The starting design is an 87-residue helical minibinder, set against a nucleotidyltransferase family protein from Bacillota.

The target sequence: MAVSCIVMASGMSKRMNENKLLLTLNKKMIFEYILDTISRIDFDEVIVVTRFKEIIDYSKKYKYKVVINKNFEEGQASSIRLGVNSAKKNNDYMFFVADQPFIREKTINYILEKNKENKGKIIVPYYNGLKGNPVVFGNIFRKDLLNLSGDKGGSIVIKQNKDRVKNIFIKTEDSFENFDIDNKKDYEVLKRKYEK

The starting binder: MSEEIEEEARRFLRRARLVLAGDPEANKDEERRGSAYEYFGGDPDEDPEFRAERYLHRAESLLAKTDDPELRRELREVREGFREFLR

Folding the sequences together gives this model.
């Protein structure tokens, strides 16, 4: 029943020539928004998987556990494995991405309530009909997550376990809850919306 | 209003019409791919009622933020199509 929060913060910014997580909105770095929001949620533990000094240092503010991903170039699976391997074995695992700054505390708590109602499942949120994060894996999927290899993401585990997936709908008036930064155009959209 | 919102609405309308028509092409075009999908992305093969429900939610969301009268008319038409399917 307890939930480990795992923040994926070691990805490459290949479609941008700069580290997107260190870009600022209102004088605050993108990754700081999600780490601040997570601090207000009652997680059993918070694990930040990263390779960036700025994120390591900021995580100390909340005494989050930091796992250094030196093998980030091996693909997405390495970050998932490192996070899960560091997490308590009997916890459920809730995965966040650091480039999605504006998910609301209310939404996270709603997803956690749905996880309590659906033990042993994978909880997948859909924001106004669009798939998003955070995804929650019941502890029974720990071994599946640890067996991920290469450049494969966790979607393989979801695909292999369709009968244990609980899709949930989140209605939000602010579609930016599910907005992540992938390229420079995305960042400019957020700047127009949030900077004064 | 926002050109990004209108562009999103037009892309959605194209997809939604394929789904309502039962066109197999609807199964090939996924939603926008970004870093949020990097770790857990991709929609699995899905139940037709669940897909219709997702599209209804998207239509309602786009109606709430789209001002163009023609786009609003098209979005309402598609919304009614999915409501009919779900009845």
């Amino acid at each position: 029943m307890a939930v480990s929060c795992i923040v994926m913060a070691s990805g490459m910014s290949k479609r941008m020539n700069e580290n997107k997580l260190l870009l600022t909105l209102n004088k605050k770095m993108i990754f700081e928004y999600i780490l601040d929001t997570i601090s207000r949620i009652d997680f059993d533990e918070v694990i930040v998987v990263t390779r960036f000094k700025e994120i390591i240092d900021y995580s100390k503010k909340y005494k989050y556990k930091v796992v250094i991903n030196k093998n980030f170039e091996e693909g997405q699976a390495s970050s998932i494995r490192l996070g899960v391997n560091s997490a308590k074995k009997n916890n459920d695992y809730m995965f966040f991405v650091a480039d999605q700054p504006f998910i609301r505390e209310k939404t996270i708590n709603y997803i956690l309530e749905k996880n309590k109602e659906n033990k042993g499942k994978i909880i997948v949120p859909y924001y106004n009909g669009l798939k998003g994060n955070p995804v929650v894996f019941g502890n029974i999927f720990r071994k599946d997550l640890l067996n991920l290899s290469g450049d494969k993401g966790g979607s393989i585990v979801i695909k292999q376990n369709k009968d244990r997936v609980k899709n949930i709908f989140i209605k939000t008036e602010d579609s930016f809850e599910n907005f992540d930064i992938d390229n420079k155009k995305d960042y400019e959209v957020l700047k127009r919306k949030y900077e004064k | 209003m926002s050109e990004e919102i209108e562009e999103e609405a037009r892309r959605f309308l194209r997809r939604a019409r394929l789904v309502l028509a039962g066109d197999p092409e609807a199964n090939k075009d996924e939603e926008r791919r970004g870093s949020a999908y990097e770790y857990f992305g991709g929609d699995p093969d899905e139940d037709p009622e669940f897909r219709a429900e997702r599209y209804l939610h998207r239509a309602e969301s786009l109606l709430a933020k789209t001002d163009d009268p023609e786009l609003r008319r098209e979005l309402r038409e598609v919304r009614e199509g999915f409501r009919e399917f779900l009845r």

The binder's second helix rests Y39 and F40 on a largely nonpolar patch that includes the target's M8, I80, F95, V97, V135 and F137, while binder S35 hydrogen-bonds to target D99 and D180. The third helix lies along the target's Y126, F169 and the loop from N128 to L130. Every structure and binding outcome here is computed, and none is measured. All swaps are in the binder, and each mutant is compared with the working design, the best one so far.

The first mutant pairs G42S with R58H. Loop residue G42 makes a backbone hydrogen bond to target K131, and R58, in the third helix, leans on target G129 and L130. With these swaps, the binder's predicted hold tightens, and both enter the working design. H58 stays against L130 and adds a backbone-to-backbone hydrogen bond with target N128, while S42 only grazes K131. Binder S35 also gains a hydrogen bond to target N133. The compact histidine may let the helix settle closer, though either swap could be responsible.

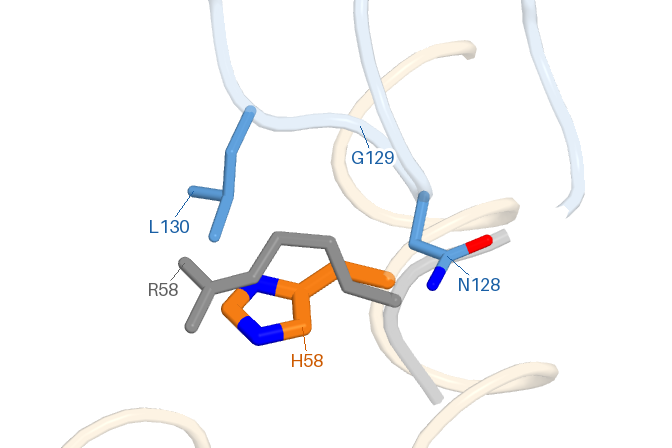
R58H beside target N128, G129 and L130, with the old side chain in gray, the new one in orange and the target's residues in blue. Only one of the repeated predictions is pictured each time, with dashes for its possible hydrogen bonds; the text follows the consensus of the predictions, so the two can differ.

Next come F50M and the reversal H58R. F50 sits in the third helix against target Y126, N167 and F169, and H58 touches N128 and L130. Given this pair, the binder is predicted to bind worse, so neither swap is kept. M50 keeps the same neighbors, but R58 loses the bond to N128. That loss may matter, or flexible methionine may suit two aromatic neighbors less well than a flat ring does.

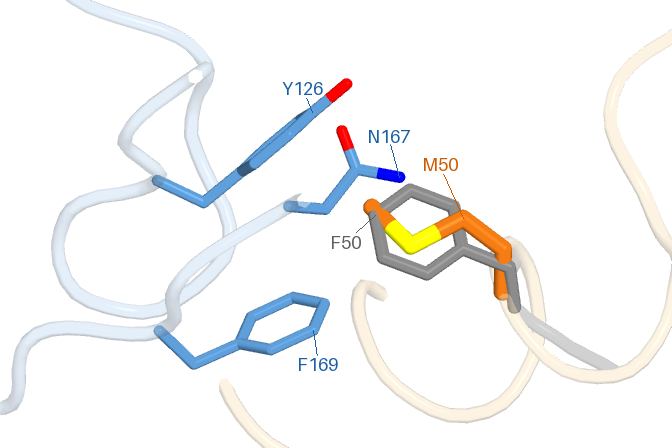
F50M with target Y126, N167 and F169.

Y39L changes a tyrosine that nestles among target M8, Q76, I80 and V97 and bonds through its backbone to G154. Per the model, the swap probably leaves affinity about where it was, so the tyrosine stays. Leucine gives up V97 but keeps the rest. A sizable nonpolar side chain seems to be enough here, even without the ring and hydroxyl.

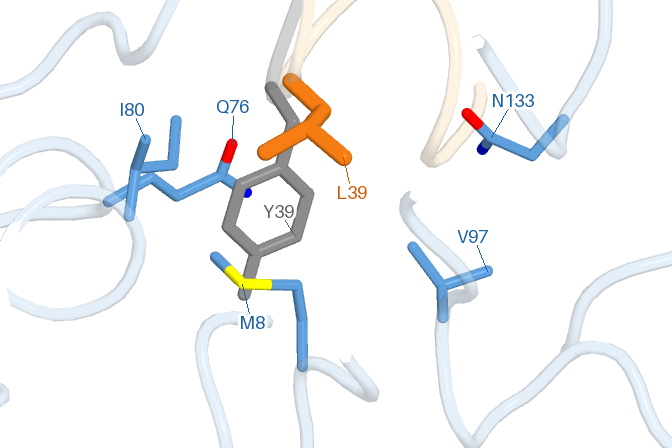
Y39L among target M8, Q76, I80, V97 and N133.

Another mutant combines A36L, F40W, F50L and K65M. In the second helix, A36 touches target K131 and G132, and F40 fills the patch around F95, V135 and F137. F50 lies on the target's Y126 and F169, while K65 has no lasting contact. The predicted effect on binding is strongly unfavorable, and the model cannot place the binder with confidence. Enlarging both 36 and 40 could overcrowd a close fit, but no single swap can be blamed.

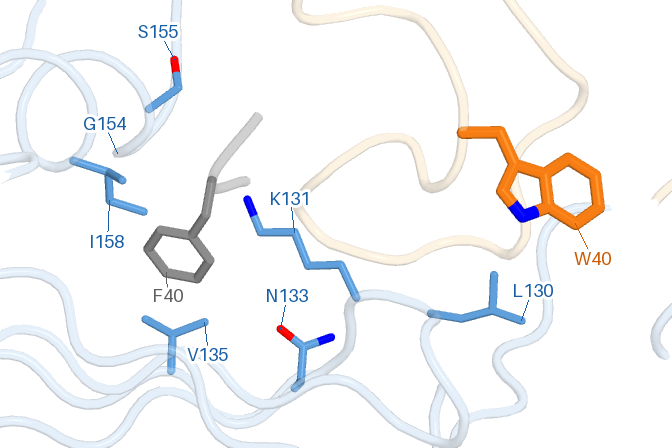
F40W, overlaid on the earlier design's pose, near target K131, V135, G154 and I158.

A36V alters only the alanine beside target K131 and G132. The computed verdict is an improvement, and valine joins the working design. V36 keeps both contacts and reaches target N133 too, although binder F40 loses its backbone bond to K131. Two extra methyl groups probably fill a little spare room against the target loop.

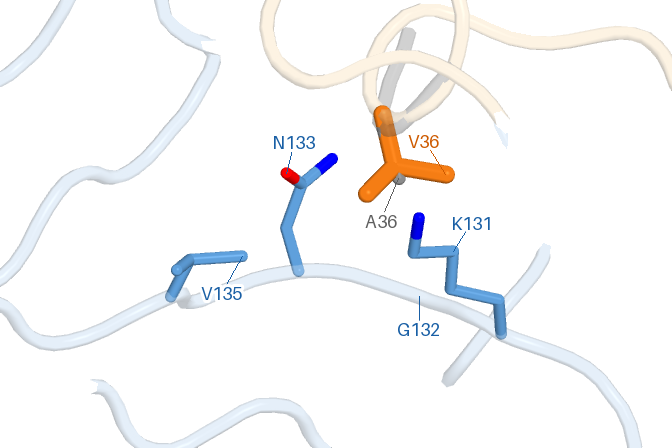
A36V beside target K131, G132, N133 and V135.

V36P then replaces that valine, which touches the target from K131 to N133. Once proline is in, the binder is predicted to bind far more loosely, with no reliable placement. Proline lacks a backbone NH and restricts the chain's shape, so it may distort the short helix that presents S35, Y39 and F40.

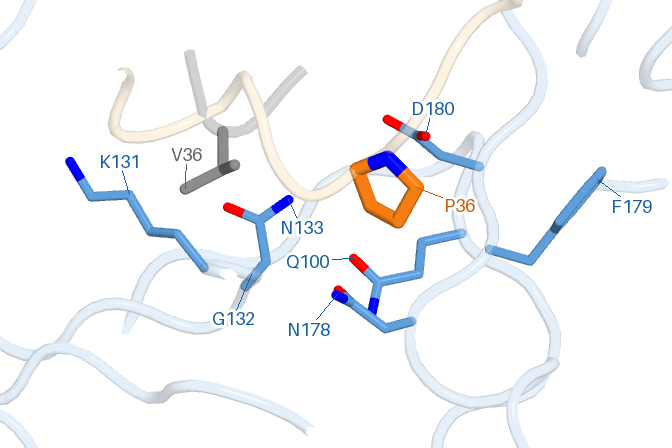
V36P, overlaid on the earlier design's pose, near target K131, G132, N133 and D180.

V19A trims a first-helix residue that has no steady contact with the target. With this swap, the modelled hold loosens, so valine is kept. A19 makes no steady contact either. Elsewhere, binder E4 loses its salt bridge to target R192 and binder S61 its hydrogen bond to N128, while other contacts form, including binder F12 on target L130. Any effect is presumably indirect, and the contacts do not clearly explain it.

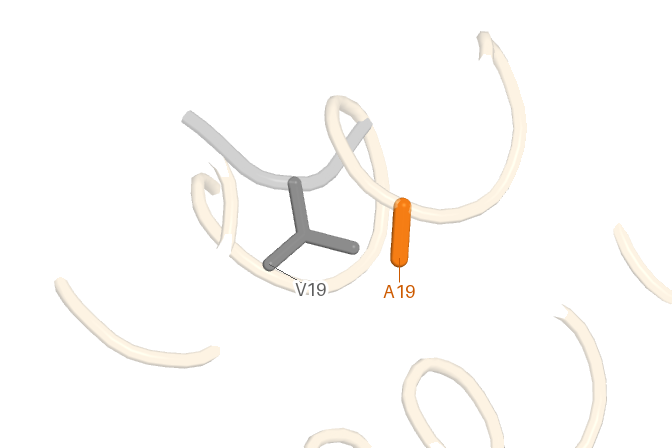
V19A, with no target residue near enough to draw.

V36N and S42D arrive together, replacing the valine on the target's K131 to N133 loop and the serine that brushes K131. If given both, the binder is expected to bind much worse. N36 hydrogen-bonds to N133 but loses the valine's packing, and D42 finds no steady partner. Binder S35 also loses its bond to N133. Trading a snug nonpolar fit for one polar bond may be a poor bargain, though the added charge at 42 could contribute.

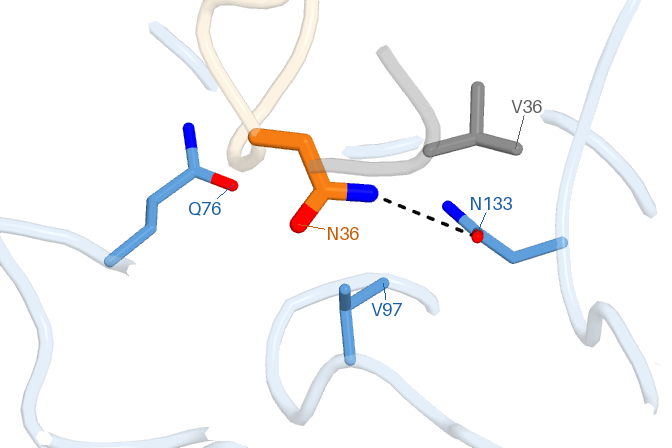
V36N with target Q76, V97 and N133, the old binder overlaid on the new pose.

E60N neutralizes a third-helix glutamate that only skims target K171. The model suggests essentially unaltered affinity, and the swap is not kept. N60 has no regular partner, so the glancing approach to the lysine was probably worth little.

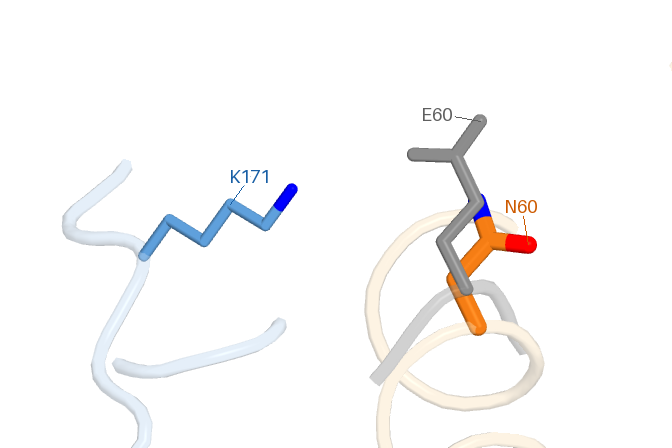
E60N near target K171.

Y39S returns to the tyrosine lodged among target M8, Q76, I80 and V97. The effect on predicted binding is sharply unfavorable. The binder shifts, S39 merely brushes target L130, and binder S35 loses contacts with V97, N133 and D180. Since leucine was tolerated, the likely problem is that small, polar serine cannot fill this site.

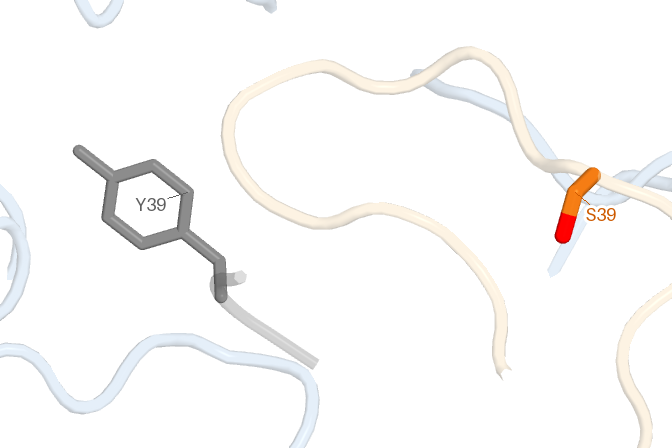
Y39S, with the old binder overlaid on the new pose and no target residue near enough to draw.

The next mutant carries R15L, R54I, G81A and E84R. Only R54, in the third helix, is in steady contact, lying along target Y126, G129 and F169. R15 is in the first helix, and G81 and E84 are in the fourth. The computed verdict is severe impairment, with no trustworthy pose. Short, branched isoleucine may be unable to match the arginine's reach, but the other swaps could also disturb the binder's fold.

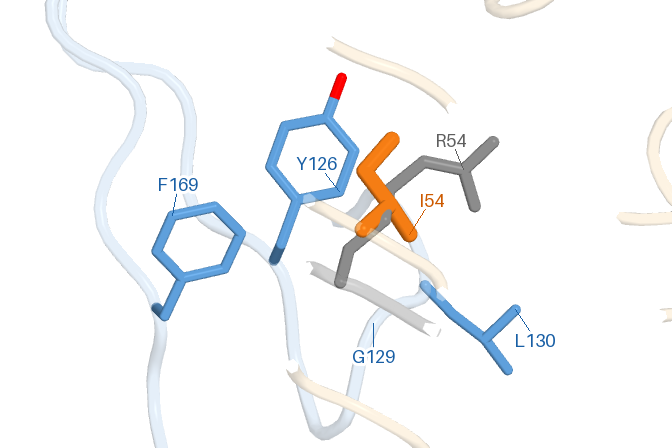
R54I with target Y126, G129, L130 and F169.

E8S, R15L, P44E and H57I are tried as a set. E8, in the first helix, grazes target L130, while R15 and the loop's P44 have no lasting contact. H57, in the third helix, rests on target N128 and F169. Once these are adopted, the binder is expected to bind more tightly, and all four carry forward. I57 keeps the histidine's partners and adds G129. E44 sits at the fringe of target K159 and K162, and S8 and L15 stay clear. Binder D43 switches its salt bridge from target K162 to K131, and binder S42 gains a backbone bond to K131. Isoleucine against an aromatic ring and glutamate near lysines both make chemical sense, but the credit belongs to the set. R15L, also present in the previous mutant, is evidently tolerable in this company.

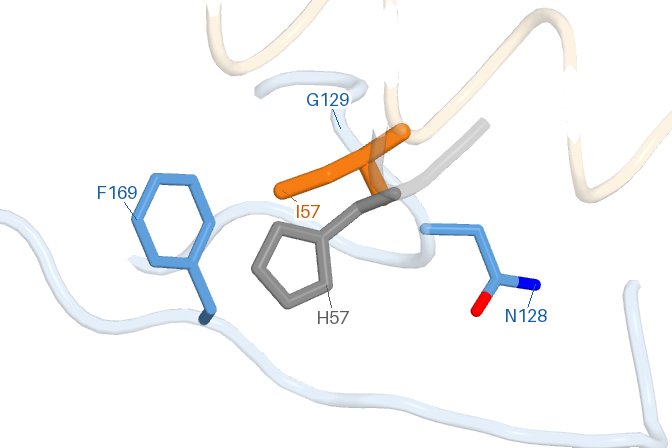
H57I against target N128, G129 and F169.

Another combination is F40L, D43T, E46A and R54Q. F40 fills the target's nonpolar patch, D43 pairs with K131, and loop residue E46 brushes Y126 and K162. R54 lies on target Y126 and hydrogen-bonds to the backbone of G129. With these swaps, the predicted hold loosens drastically, and no dependable pose emerges. The mutant shrinks a central side chain and removes three charges, so the loss may have several causes.

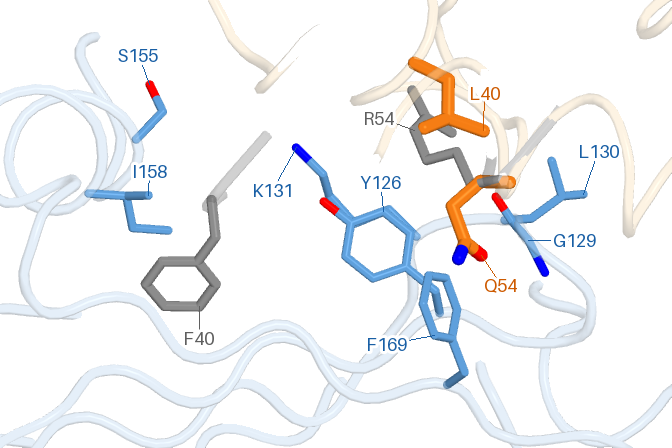
F40L and R54Q, overlaid on the earlier design's pose, near target Y126, G129, K131, I158 and F169.

V19A is now tried on the updated working design, where the valine still has no steady target contact. Given alanine, the binder is predicted to bind much as before, and valine stays. A19 remains off the interface, and binder S42 loses its backbone bond to target K131. The earlier penalty does not recur, so it may have depended on the surrounding sequence.

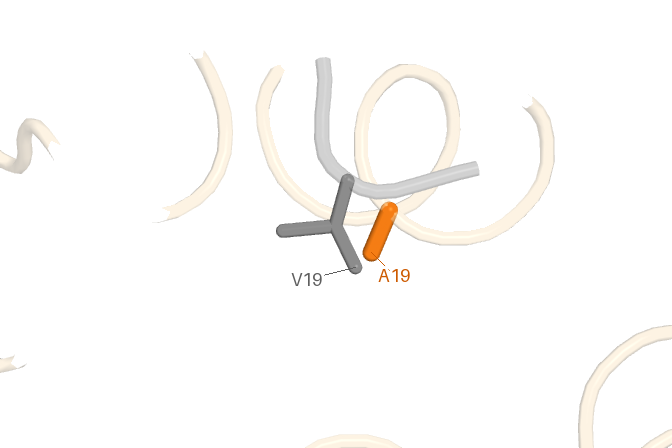
V19A in the updated design, with no target residue near enough to draw.

R87Q changes the binder's C-terminal residue, which has no regular contact with the target. Per the model, it probably does not alter affinity, and it is left out. Q87 also stays clear. The bond from binder S42 to target K131 drops out again, suggesting that it matters little.

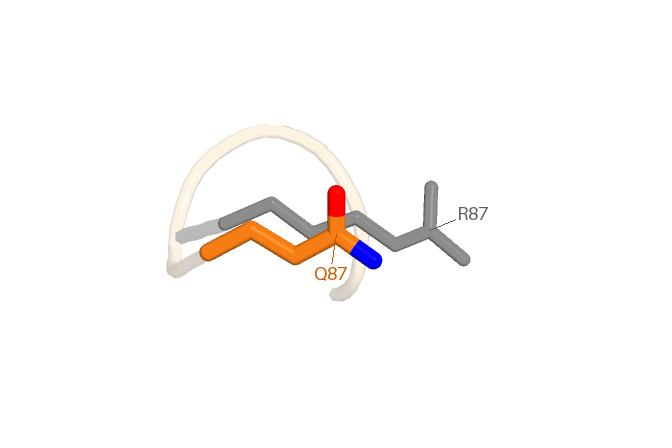
R87Q, with no target residue near enough to draw.

E3D shortens an acidic side chain at the start of the first helix, where it has no steady partner on the target. The predicted effect on binding is neutral, and glutamate remains. D3 finds no partner either, as might be expected of a swap that keeps the charge and lies outside the interface.

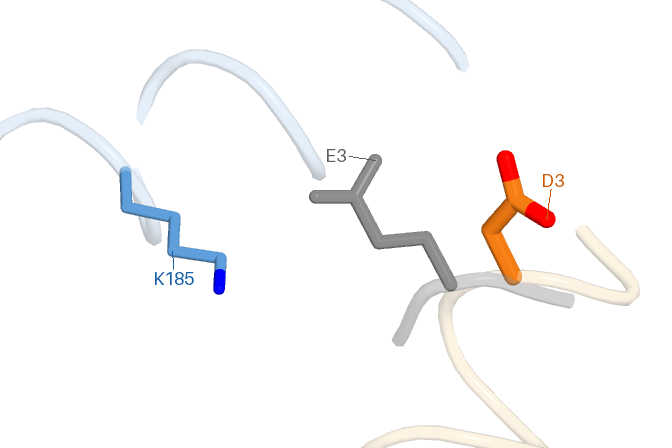
E3D near target K185.

S35D replaces a second-helix serine that fits against target V97 and D180 and hydrogen-bonds to N133 and D180. The computed verdict is a large impairment. The binder moves, D35 holds no steady contact, and binder V36, Y37 and Y39 lose their packing on target N133, K131 and M8, respectively. Aspartate is bulkier than serine and would bring a negative charge up against D180, so repulsion and crowding are the likely causes.

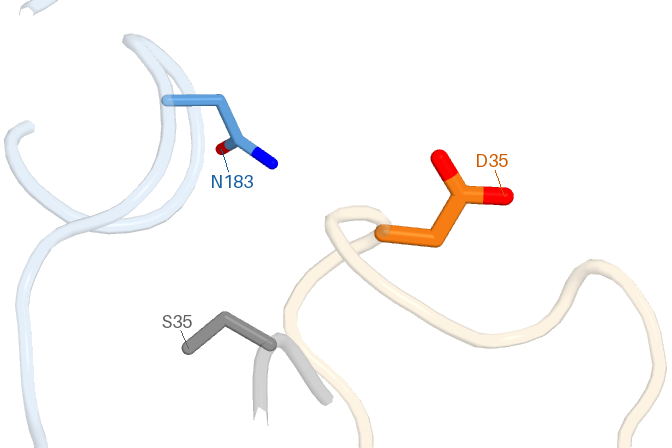
S35D near target N183, with the old binder overlaid on the new pose.

The best design overall carries E8S, R15L, A36V, G42S, P44E, H57I and R58H. It is predicted to bind far better than the start, and its interface is modelled with confidence.

Its sequence: MSEEIEESARRFLRLARLVLAGDPEANKDEERRGSVYEYFGSDEDEDPEFRAERYLIHAESLLAKTDDPELRRELREVREGFREFLR

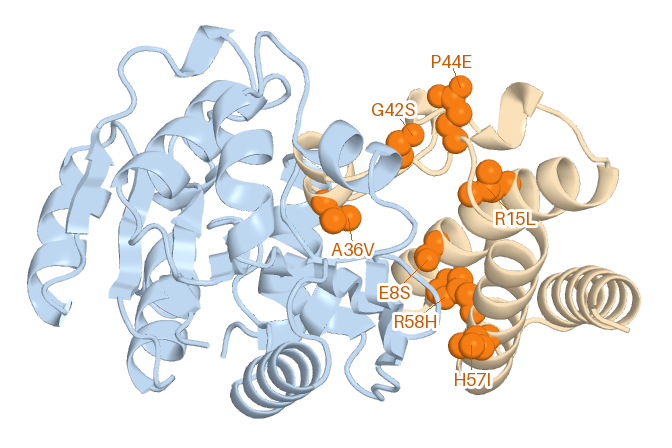
The whole final complex, with the target in pale blue, the binder in pale orange and the side chains that differ from the start as orange spheres.

For this target, the predictions favor a closely fitted second helix. Binder position 35 wants a small, neutral hydrogen-bonding side chain, such as serine, for target N133 and D180. Position 36 wants a compact nonpolar one against the K131 to N133 loop, with valine ahead of alanine. Position 39 needs hydrophobic bulk for target M8 and I80, which tyrosine or leucine can supply. Phenylalanine is the safest choice at 40, on the target's F95, V135 and F137, though its replacements were only tried alongside other swaps.

In the third helix, the predictions favor aromatic F50, long R54, nonpolar I57 and compact H58 across the target's Y126, N128 to L130 and F169, again on evidence from combined swaps. Acidic binder residues E4, E7 and D43 pair with target R192, K185 and K131, while the swaps at 3, 60 and 87 make little computed difference. The clearest things to avoid are negative charge at 35, proline at 36 and a small polar residue at 39.